Substitutions in a minibinder against a bacterial nuclear transport factor 2 family protein

A tryptophan, with its broad, flat indole ring, is the most distinctive residue of this site on a bacterial nuclear transport factor 2 family protein. It lies on a surface made mostly of beta strands, among both hydrophobic and charged side chains. The binder is a helical miniprotein of 65 residues. Every structure and effect on binding described here is a computed estimate, presumably reasonable but not measured.

Target sequence: MSIQKMKEMFREMVISKNAALIPYYYHQEFLLYTNEQVTNYDEFLRSHQKYYATDIQYNVAYDEEAWVEQGNKLAGRVFITTSTKDTPPQKIEVILIAHYREDKLYRLWELTYPDWSKLPAFKE

Starting binder sequence: MSEEEQQEKFKKLSKKFYKAYEKAKKNGTEEDVFKVLQEFFKEMRKAGFEPEKILKFAKKLIEKY

Predicted complex (target, then binder):
């Protein structure tokens, strides 16, 4: 259940760059812990509205053997490839733990390799 | 840092995390557990461990937790 919901979110929101779906997939009390940064729901929404308005393109692949799901929690590894007109594709390895509440993402812990915030595509 | 130094550092941090996790589970709230998870990921990022090791640990956590 949670694994398929996360894959759906990546397809429908991330790959399609549709920030309007954030309230559908993310709990209003959502907190994101990415690398060394903490981001609340409003900051998360604004950030995605910003980046989805740029020419960054997203693709997502999954490590299907890495998924573990127990109750409202899951762990996994995904690979996000980003590209722009001016930058070659960059593959980002993401290790995550997610907690769901009320069928929405409530807490998400991520480590990215490389650090996504240092990539040229995100420094405009 | 050598592979041997990285392995030893990983063992020390993992042990620290399991102790903190058990304390939070026994004596704390759900929010205390979330704080322990956040600290572990922060330390793993700072230390620069191989992603494969961190993934294995994250999987074990969910299986136990």
């Amino acid at each position: 259940m949670s694994i398929q919901k996360m894959k759906e979110m990546f397809r429908e929101m991330v790959i399609s760059k549709n920030a309007a779906l954030i309230p559908y997939y993310y709990h209003q009390e959502f907190l994101l812990y990415t690398n060394e940064q903490v981001t609340n729901y409003d900051e998360f929404l604004r950030s995605h509205q910003k980046y989805y308005a740029t020419d960054i393109q997203y693709n997502v692949a999954y490590d299907e053997e890495a998924w573990v799901e127990q109750g409202n929690k899951l762990a996994g590894r995904v690979f996000i490839t980003t590209s722009t007109k001016d930058t070659p594709p960059q593959k980002i390895e993401v290790i995550l733990i997610a907690h769901y509440r009320e069928d929405k993402l409530y807490r998400l812990w991520e480590l990215t390799y490389p650090d996504w915030s240092k990539l040229p595509a995100f420094k405009e | 840092m050598s592979e041997e130094e990285q392995q030893e550092k990983f063992k020390k941090l993992s042990k620290k995390f399991y102790k903190a996790y058990e304390k939070a589970k026994k004596n704390g709230t759900e929010e205390d557990v979330f704080k322990v998870l956040q600290e572990f990921f922060k330390e793993m990022r700072k230390a620069g461990f191989e992603p494969e090791k961190i993934l294995k640990f994250a999987k074990k956590l969910i299986e136990k937790y």

That tryptophan is the target's Trp109. The binder's second helix lies across it, while the third helix covers the target's Ala66, Val68, Ile95 and Ile97. Each variant is made from, and compared with, the current lead, which at first is the starting design. All substitutions are in the binder.

Against the target, the Phe41Trp form is predicted to perform far worse than the current lead. In the second helix, binder Phe41 rests against target Ile97, Trp109, Glu110 and Leu111. With tryptophan there, the binder cannot be placed reliably on the target. The larger ring may fit this space poorly, and phenylalanine stays.

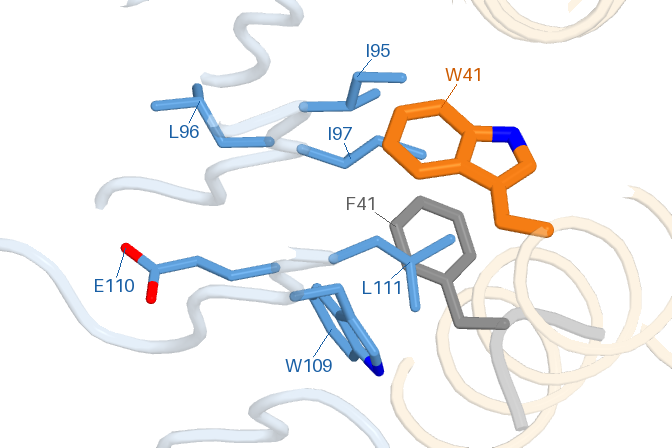
Phe41Trp, with the old side chain in gray, the new one in orange, and target residues including Ile97, Trp109 and Leu111 in blue. These views use one predicted model apiece and draw its polar contacts as dashes; some don't hold up in repeat predictions, and the text doesn't count them.

With Tyr18Phe in place, the binder is expected to bind more tightly. Neither ring at this first-helix position makes a steady contact with the target, so the contacts do not explain the gain. Removing the hydroxyl might suit the binder's own packing. This variant becomes the current lead.

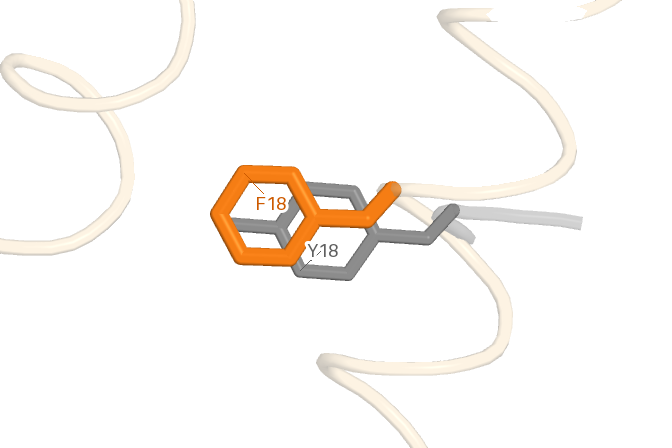
Tyr18Phe, with no target residue near enough to draw.

As I read the prediction, Tyr65Phe is a loss for binding. The binder's terminal residue has no lasting target contact in either form. Elsewhere, binder Phe41 loses its packing with target Glu110, and binder Arg45 with target Asn35, although binder Lys25 also moves clear of the like-charged target Lys73. The effect seems indirect, and Tyr65 is kept.

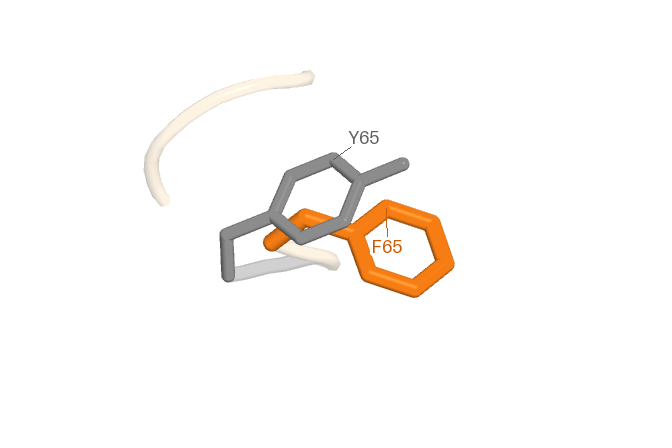
Tyr65Phe, with no target residue within drawing range.

The Phe49Ile form performs better than the current lead in the prediction. This binder loop residue only grazes target Tyr113, whether it is aromatic or branched, and binder Arg45 loses packing against target Asn35. Neither observation accounts for the improvement. Phe49Ile is carried forward, making the current lead Tyr18Phe+Phe49Ile.

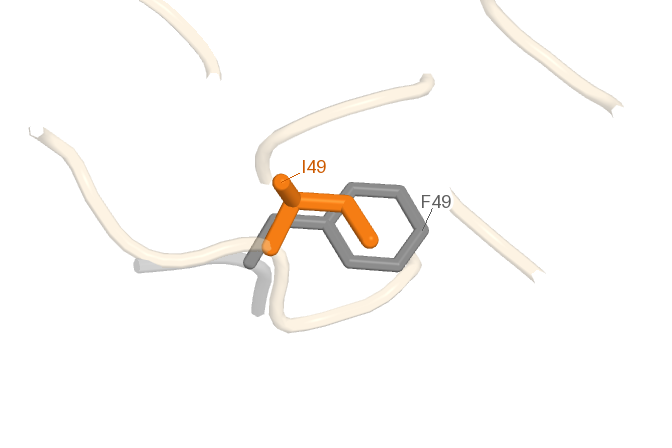
Phe49Ile, with no target residue close enough to appear.

Once Phe41Ile is introduced, the binder is predicted to bind far more loosely. The ring that met target Ile97, Trp109, Glu110 and Leu111 is gone, and no dependable bound arrangement emerges. Isoleucine and tryptophan are both hydrophobic, so this position probably depends on the particular size and shape of phenylalanine. The substitution is dropped.

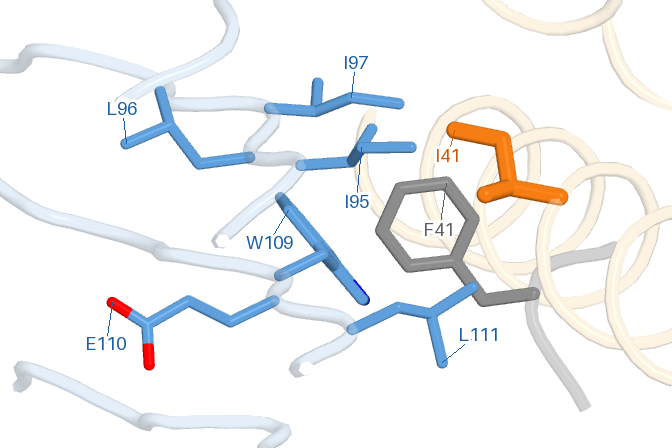
Phe41Ile beside target Ile95, Ile97, Trp109 and Leu111.

I take Ile62Met to be a large loss for modelled binding. In the third helix, binder Ile62 touches target Val68, Glu69, Lys73, Leu74 and Ala75. Methionine gives up Glu69 and Ala75 and reaches target Ile97. A new salt bridge from binder Glu31 to target Arg107 does not compensate, nor does packing of binder Pro51 on target Ile95. A compact, branched side chain may sit better here than a flexible one, and Ile62 remains.

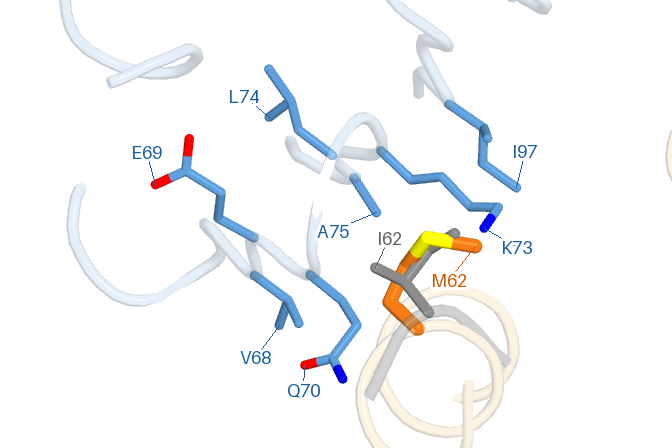
Ile62Met among target Val68, Glu69, Lys73, Leu74, Ala75 and Ile97.

Against the target, the Arg45Leu form is computed to do far worse than the current lead. Binder Arg45, in the second helix, lies against target Leu111 and hydrogen bonds to target Asn35 and the backbone of Thr112. Leucine can make neither bond, and the variant has no trustworthy placement. A wholly nonpolar side chain may be unsuited to this partly polar patch. The lead is unchanged.

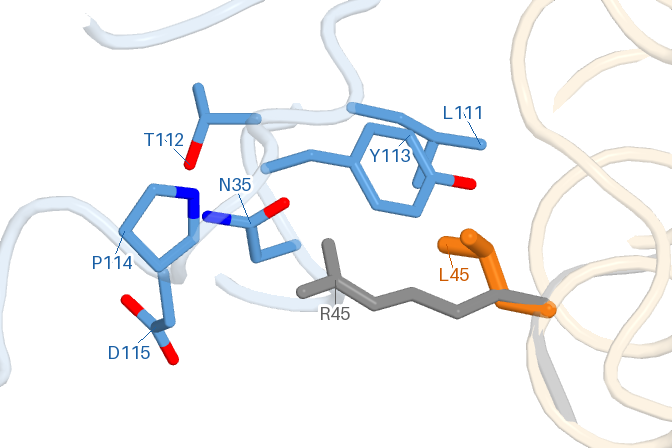
Arg45Leu laid onto the earlier design's pose, near target Asn35, Leu111, Thr112 and Asp115.

With Arg45Glu, the binder is expected to hold the target far more loosely. Glutamate touches target Asn35 and Leu111, but it lacks arginine's hydrogen bonds and puts a negative charge near target Glu36 and Asp115. Repulsion is a likely cause, and the variant is set aside.

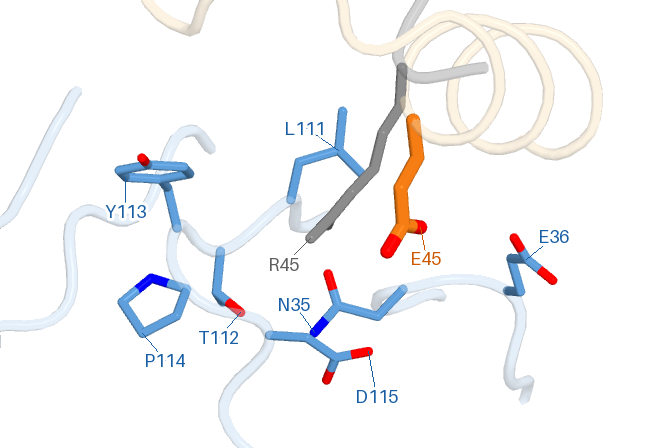
Arg45Glu with target Asn35, Glu36, Leu111 and Asp115.

The way I see it, Ala58Asp is a large predicted loss for binding. The methyl group of binder Ala58, in the third helix, sits against target Ile97, while the aspartate variant finds no convincing position on the target. Burying a charge against a hydrocarbon side chain strips away its water without supplying a partner, which plausibly explains the result. Alanine stays.

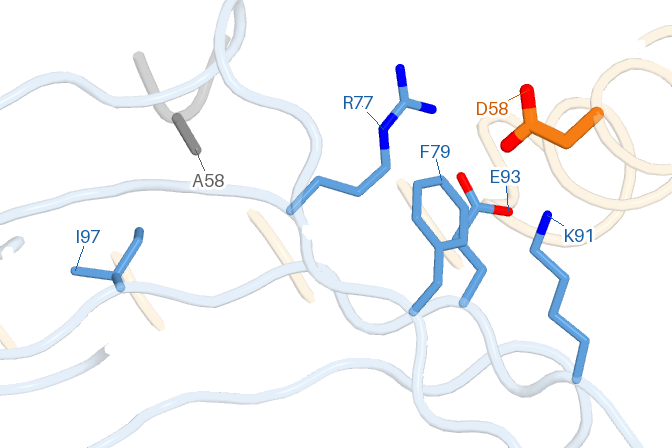
Ala58Asp laid onto the earlier design's pose, with target Arg77, Phe79, Lys91, Glu93 and Ile97.

The Lys59Ala form is predicted to perform on a par with the current lead. From the third helix, binder Lys59 hydrogen bonds to the backbone of target Glu65 and leans on target Ala66 and Val68. Alanine keeps only Val68, while binder Phe40 and Pro51 pick up target Ile97 and Ile95, respectively. The lysine's contacts appear dispensable or offset by these gains, but without an improvement the lead stands.

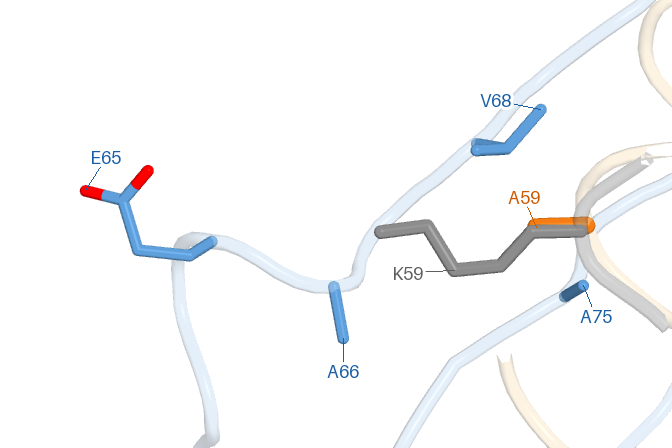
Lys59Ala next to target Glu65, Ala66, Val68 and Ala75.

After Arg45Thr, the modelled binder binds about as before. Threonine only brushes target Leu111 and makes neither of arginine's hydrogen bonds. Losing those bonds therefore cannot by itself explain the leucine and glutamate results. Perhaps the position accepts a polar side chain, long or short, provided it is not negative. The lead retains Arg45.

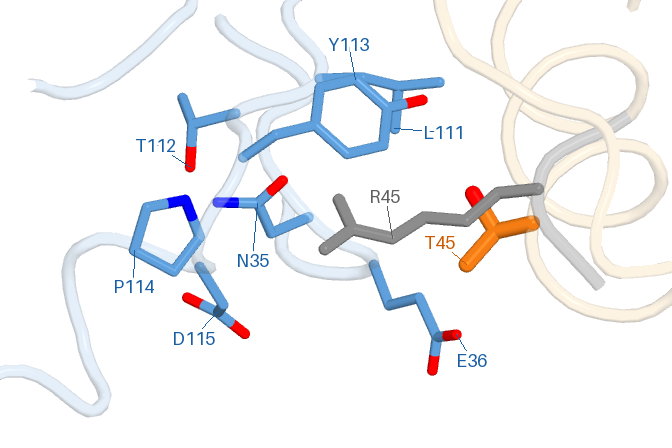
Arg45Thr near target Asn35, Leu111, Thr112 and Asp115.

By my reading, Glu30Ile is a large loss for computed binding. Binder Glu30, in the second helix, forms a salt bridge with target Arg101, whereas isoleucine makes no persistent target contact. The charge pair probably helps to secure this end of the helix, and glutamate is kept.

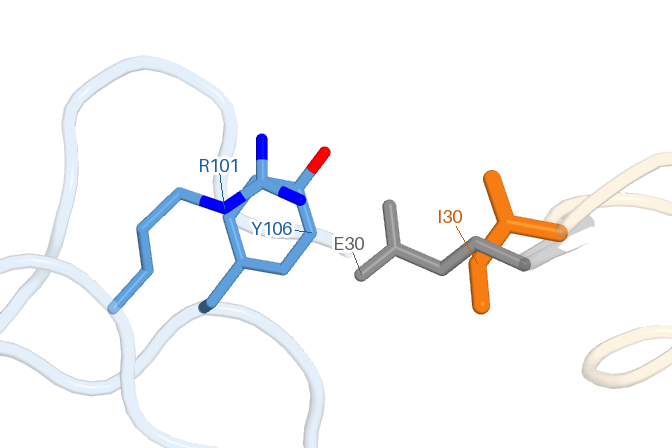
Glu30Ile with target Arg101 and Tyr106.

Against the target, the Ile62Glu form is expected to fare far worse than the current lead. Isoleucine's packing around target Val68, Leu74 and Ala75 gives way to a complex too uncertain to interpret. A carboxylate is probably a poor match for these nonpolar neighbors, and, like methionine, glutamate lacks isoleucine's compact shape. The lead does not change.

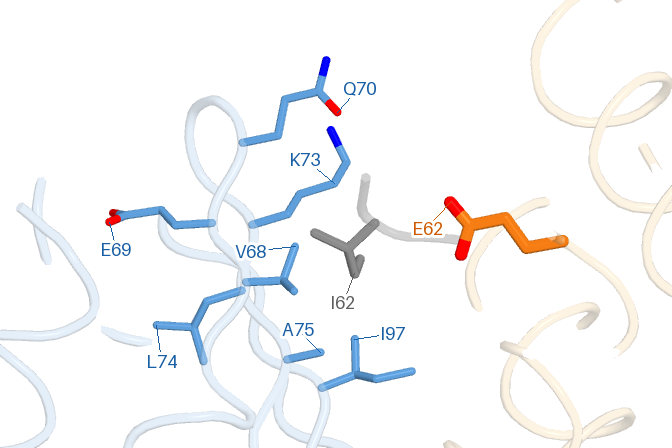
Ile62Glu laid onto the earlier design's pose, among target Val68, Lys73, Leu74 and Ala75.

Once Leu37Phe is made, the binder is predicted to bind more tightly. Binder Leu37, in the second helix, contacts target Ile97 and Trp109, and phenylalanine keeps both while reaching target Lys73. Binder Phe40 also gains target Ile97 and binder Arg45 gains target Tyr113, though binder Ile62 loses target Leu74. The broader ring seems to fill the space beside the tryptophan more completely. The current lead becomes Tyr18Phe+Leu37Phe+Phe49Ile.

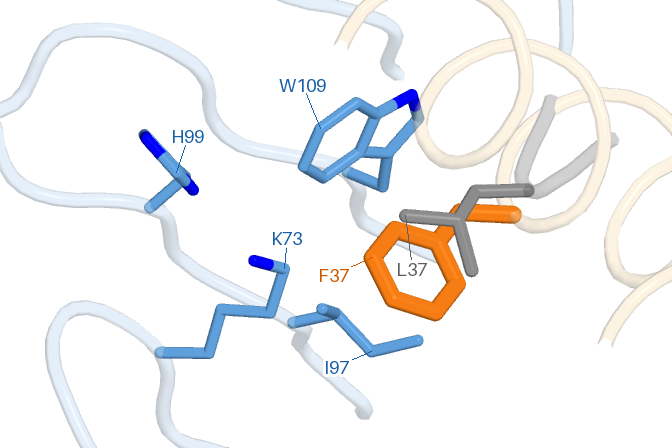
Leu37Phe beside target Lys73, Ile97, His99 and Trp109.

I read Phe40Trp as a large predicted loss for binding. Binder Phe40, in the second helix, touches target Ile97, but tryptophan holds no steady target contact. Binder Phe37 also loses target Lys73 and Ile97, and binder Phe41 loses target Ile95. The extra bulk may unsettle these neighboring rings, outweighing new contacts made by binder Arg45 and Ile62. Phe40 stays.

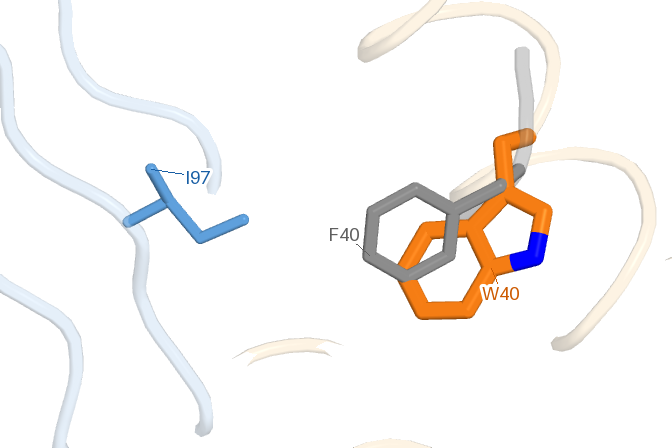
Phe40Trp with target Ile97.

In the prediction, the Lys59Tyr form performs far worse than the current lead. Tyrosine still lies against target Ala66 and Val68, with its hydrogen bond going to the backbone of Ala66 instead of Glu65. Farther away, binder Glu30 trades a hydrogen bond with target His99 for one with Tyr106, and binder Phe34 leaves both of those residues and gains target Leu31. Since alanine is tolerated, the trouble may be a bulky ring shifting the binder. Lysine is retained.

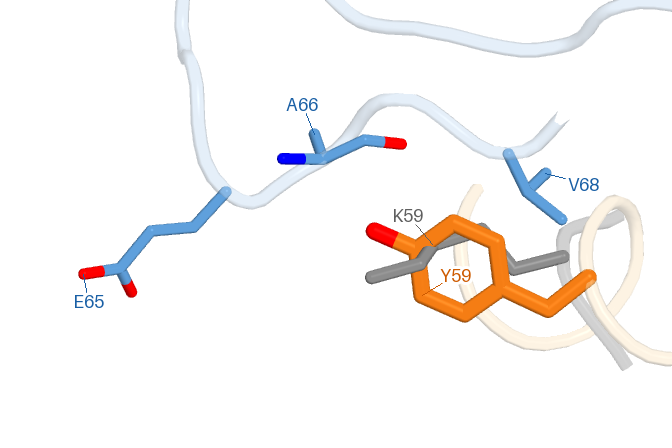
Lys59Tyr next to target Glu65, Ala66 and Val68.

With Phe37Tyr, the binder is expected to bind much as before. Tyrosine keeps target Ile97 and Trp109, leaves Lys73, and both touches and hydrogen bonds to target His99. Meanwhile binder Glu30 loses its own bond to His99, and binder Ile62 gains target Leu74 and Ala75. One hydrogen bond appears simply to replace another, and the lead keeps Phe37.

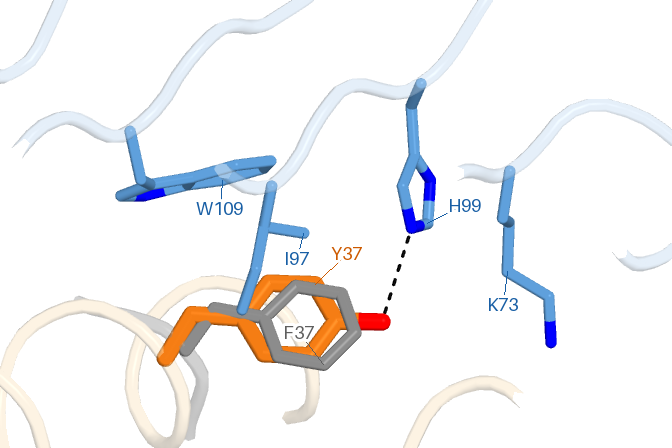
Phe37Tyr beside target Lys73, Ile97, His99 and Trp109.

To my eye, Phe41Trp, now made in the current lead, is again a large loss for predicted binding. This time the tryptophan can be placed. It keeps all the phenylalanine's partners, adds target Leu96 and hydrogen bonds to the backbone of target Trp109. Binder Ile54 gains target Ile95, while binder Lys42 loses target Glu36. These contacts do not explain so large a drop, though the bigger ring may be accommodated only with strain. Phe41 remains.

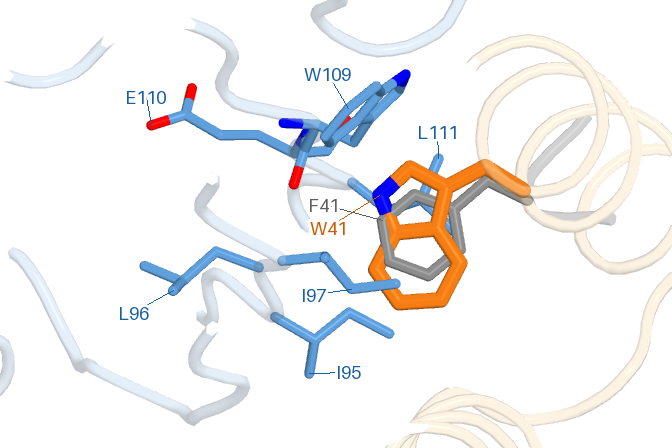
Phe41Trp among target Ile95, Leu96, Ile97, Trp109, Glu110 and Leu111.

Against the target, the Phe34Asn form is computed to perform far worse than the current lead. Binder Phe34, in the second helix, nestles among target His99, Tyr106, Arg107 and Trp109. Asparagine abandons them to touch and hydrogen bond with target Tyr33. Binder Glu30 switches from target His99 and Arg101 to Tyr106 and Arg107, and binder Phe37 loses target Lys73. A small amide apparently cannot replace the ring's broad packing, and the substitution is not kept.

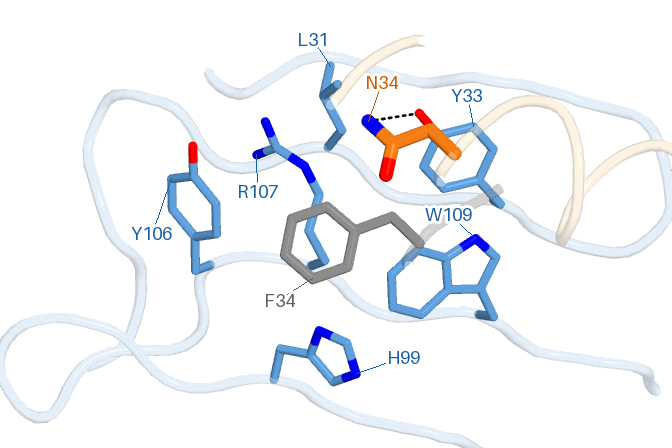
Phe34Asn with target Tyr33, His99, Tyr106, Arg107 and Trp109.

The best design overall is Tyr18Phe+Leu37Phe+Phe49Ile. It is predicted to bind far better than the starting design, and its interface is modelled with confidence.

Final binder sequence: MSEEEQQEKFKKLSKKFFKAYEKAKKNGTEEDVFKVFQEFFKEMRKAGIEPEKILKFAKKLIEKY

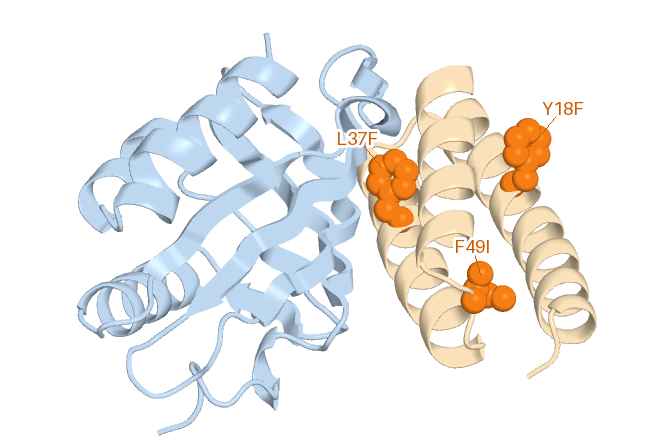
The whole final complex, with the target in pale blue, the binder in pale orange and the side chains that differ from the start as orange spheres.

The predictions favor a binder that lays aromatic rings of the appropriate size around the target's Trp109 and Ile97. Binder positions 34, 37, 40 and 41 supply them, and phenylalanine suits each. At position 37 it does better than leucine, with tyrosine about equal. Tryptophan is disfavored at 40 and 41, as are isoleucine at 41 and asparagine at 34. On the third helix, the preference is for compact nonpolar side chains, with binder Ala58 against target Ile97 and binder Ile62 against target Val68 and Lys73. Acidic residues do poorly at both positions, and so does methionine at 62.

Around this hydrophobic center, the predictions favor a glutamate at binder position 30 to pair with target Arg101. Binder position 45, near target Glu36 and Asp115, accepts arginine or threonine but not leucine or glutamate, and position 59 accepts lysine or alanine but not tyrosine. Where the binder makes little or no contact, Phe18, Ile49 and Tyr65 are preferred, for reasons the interface does not make clear.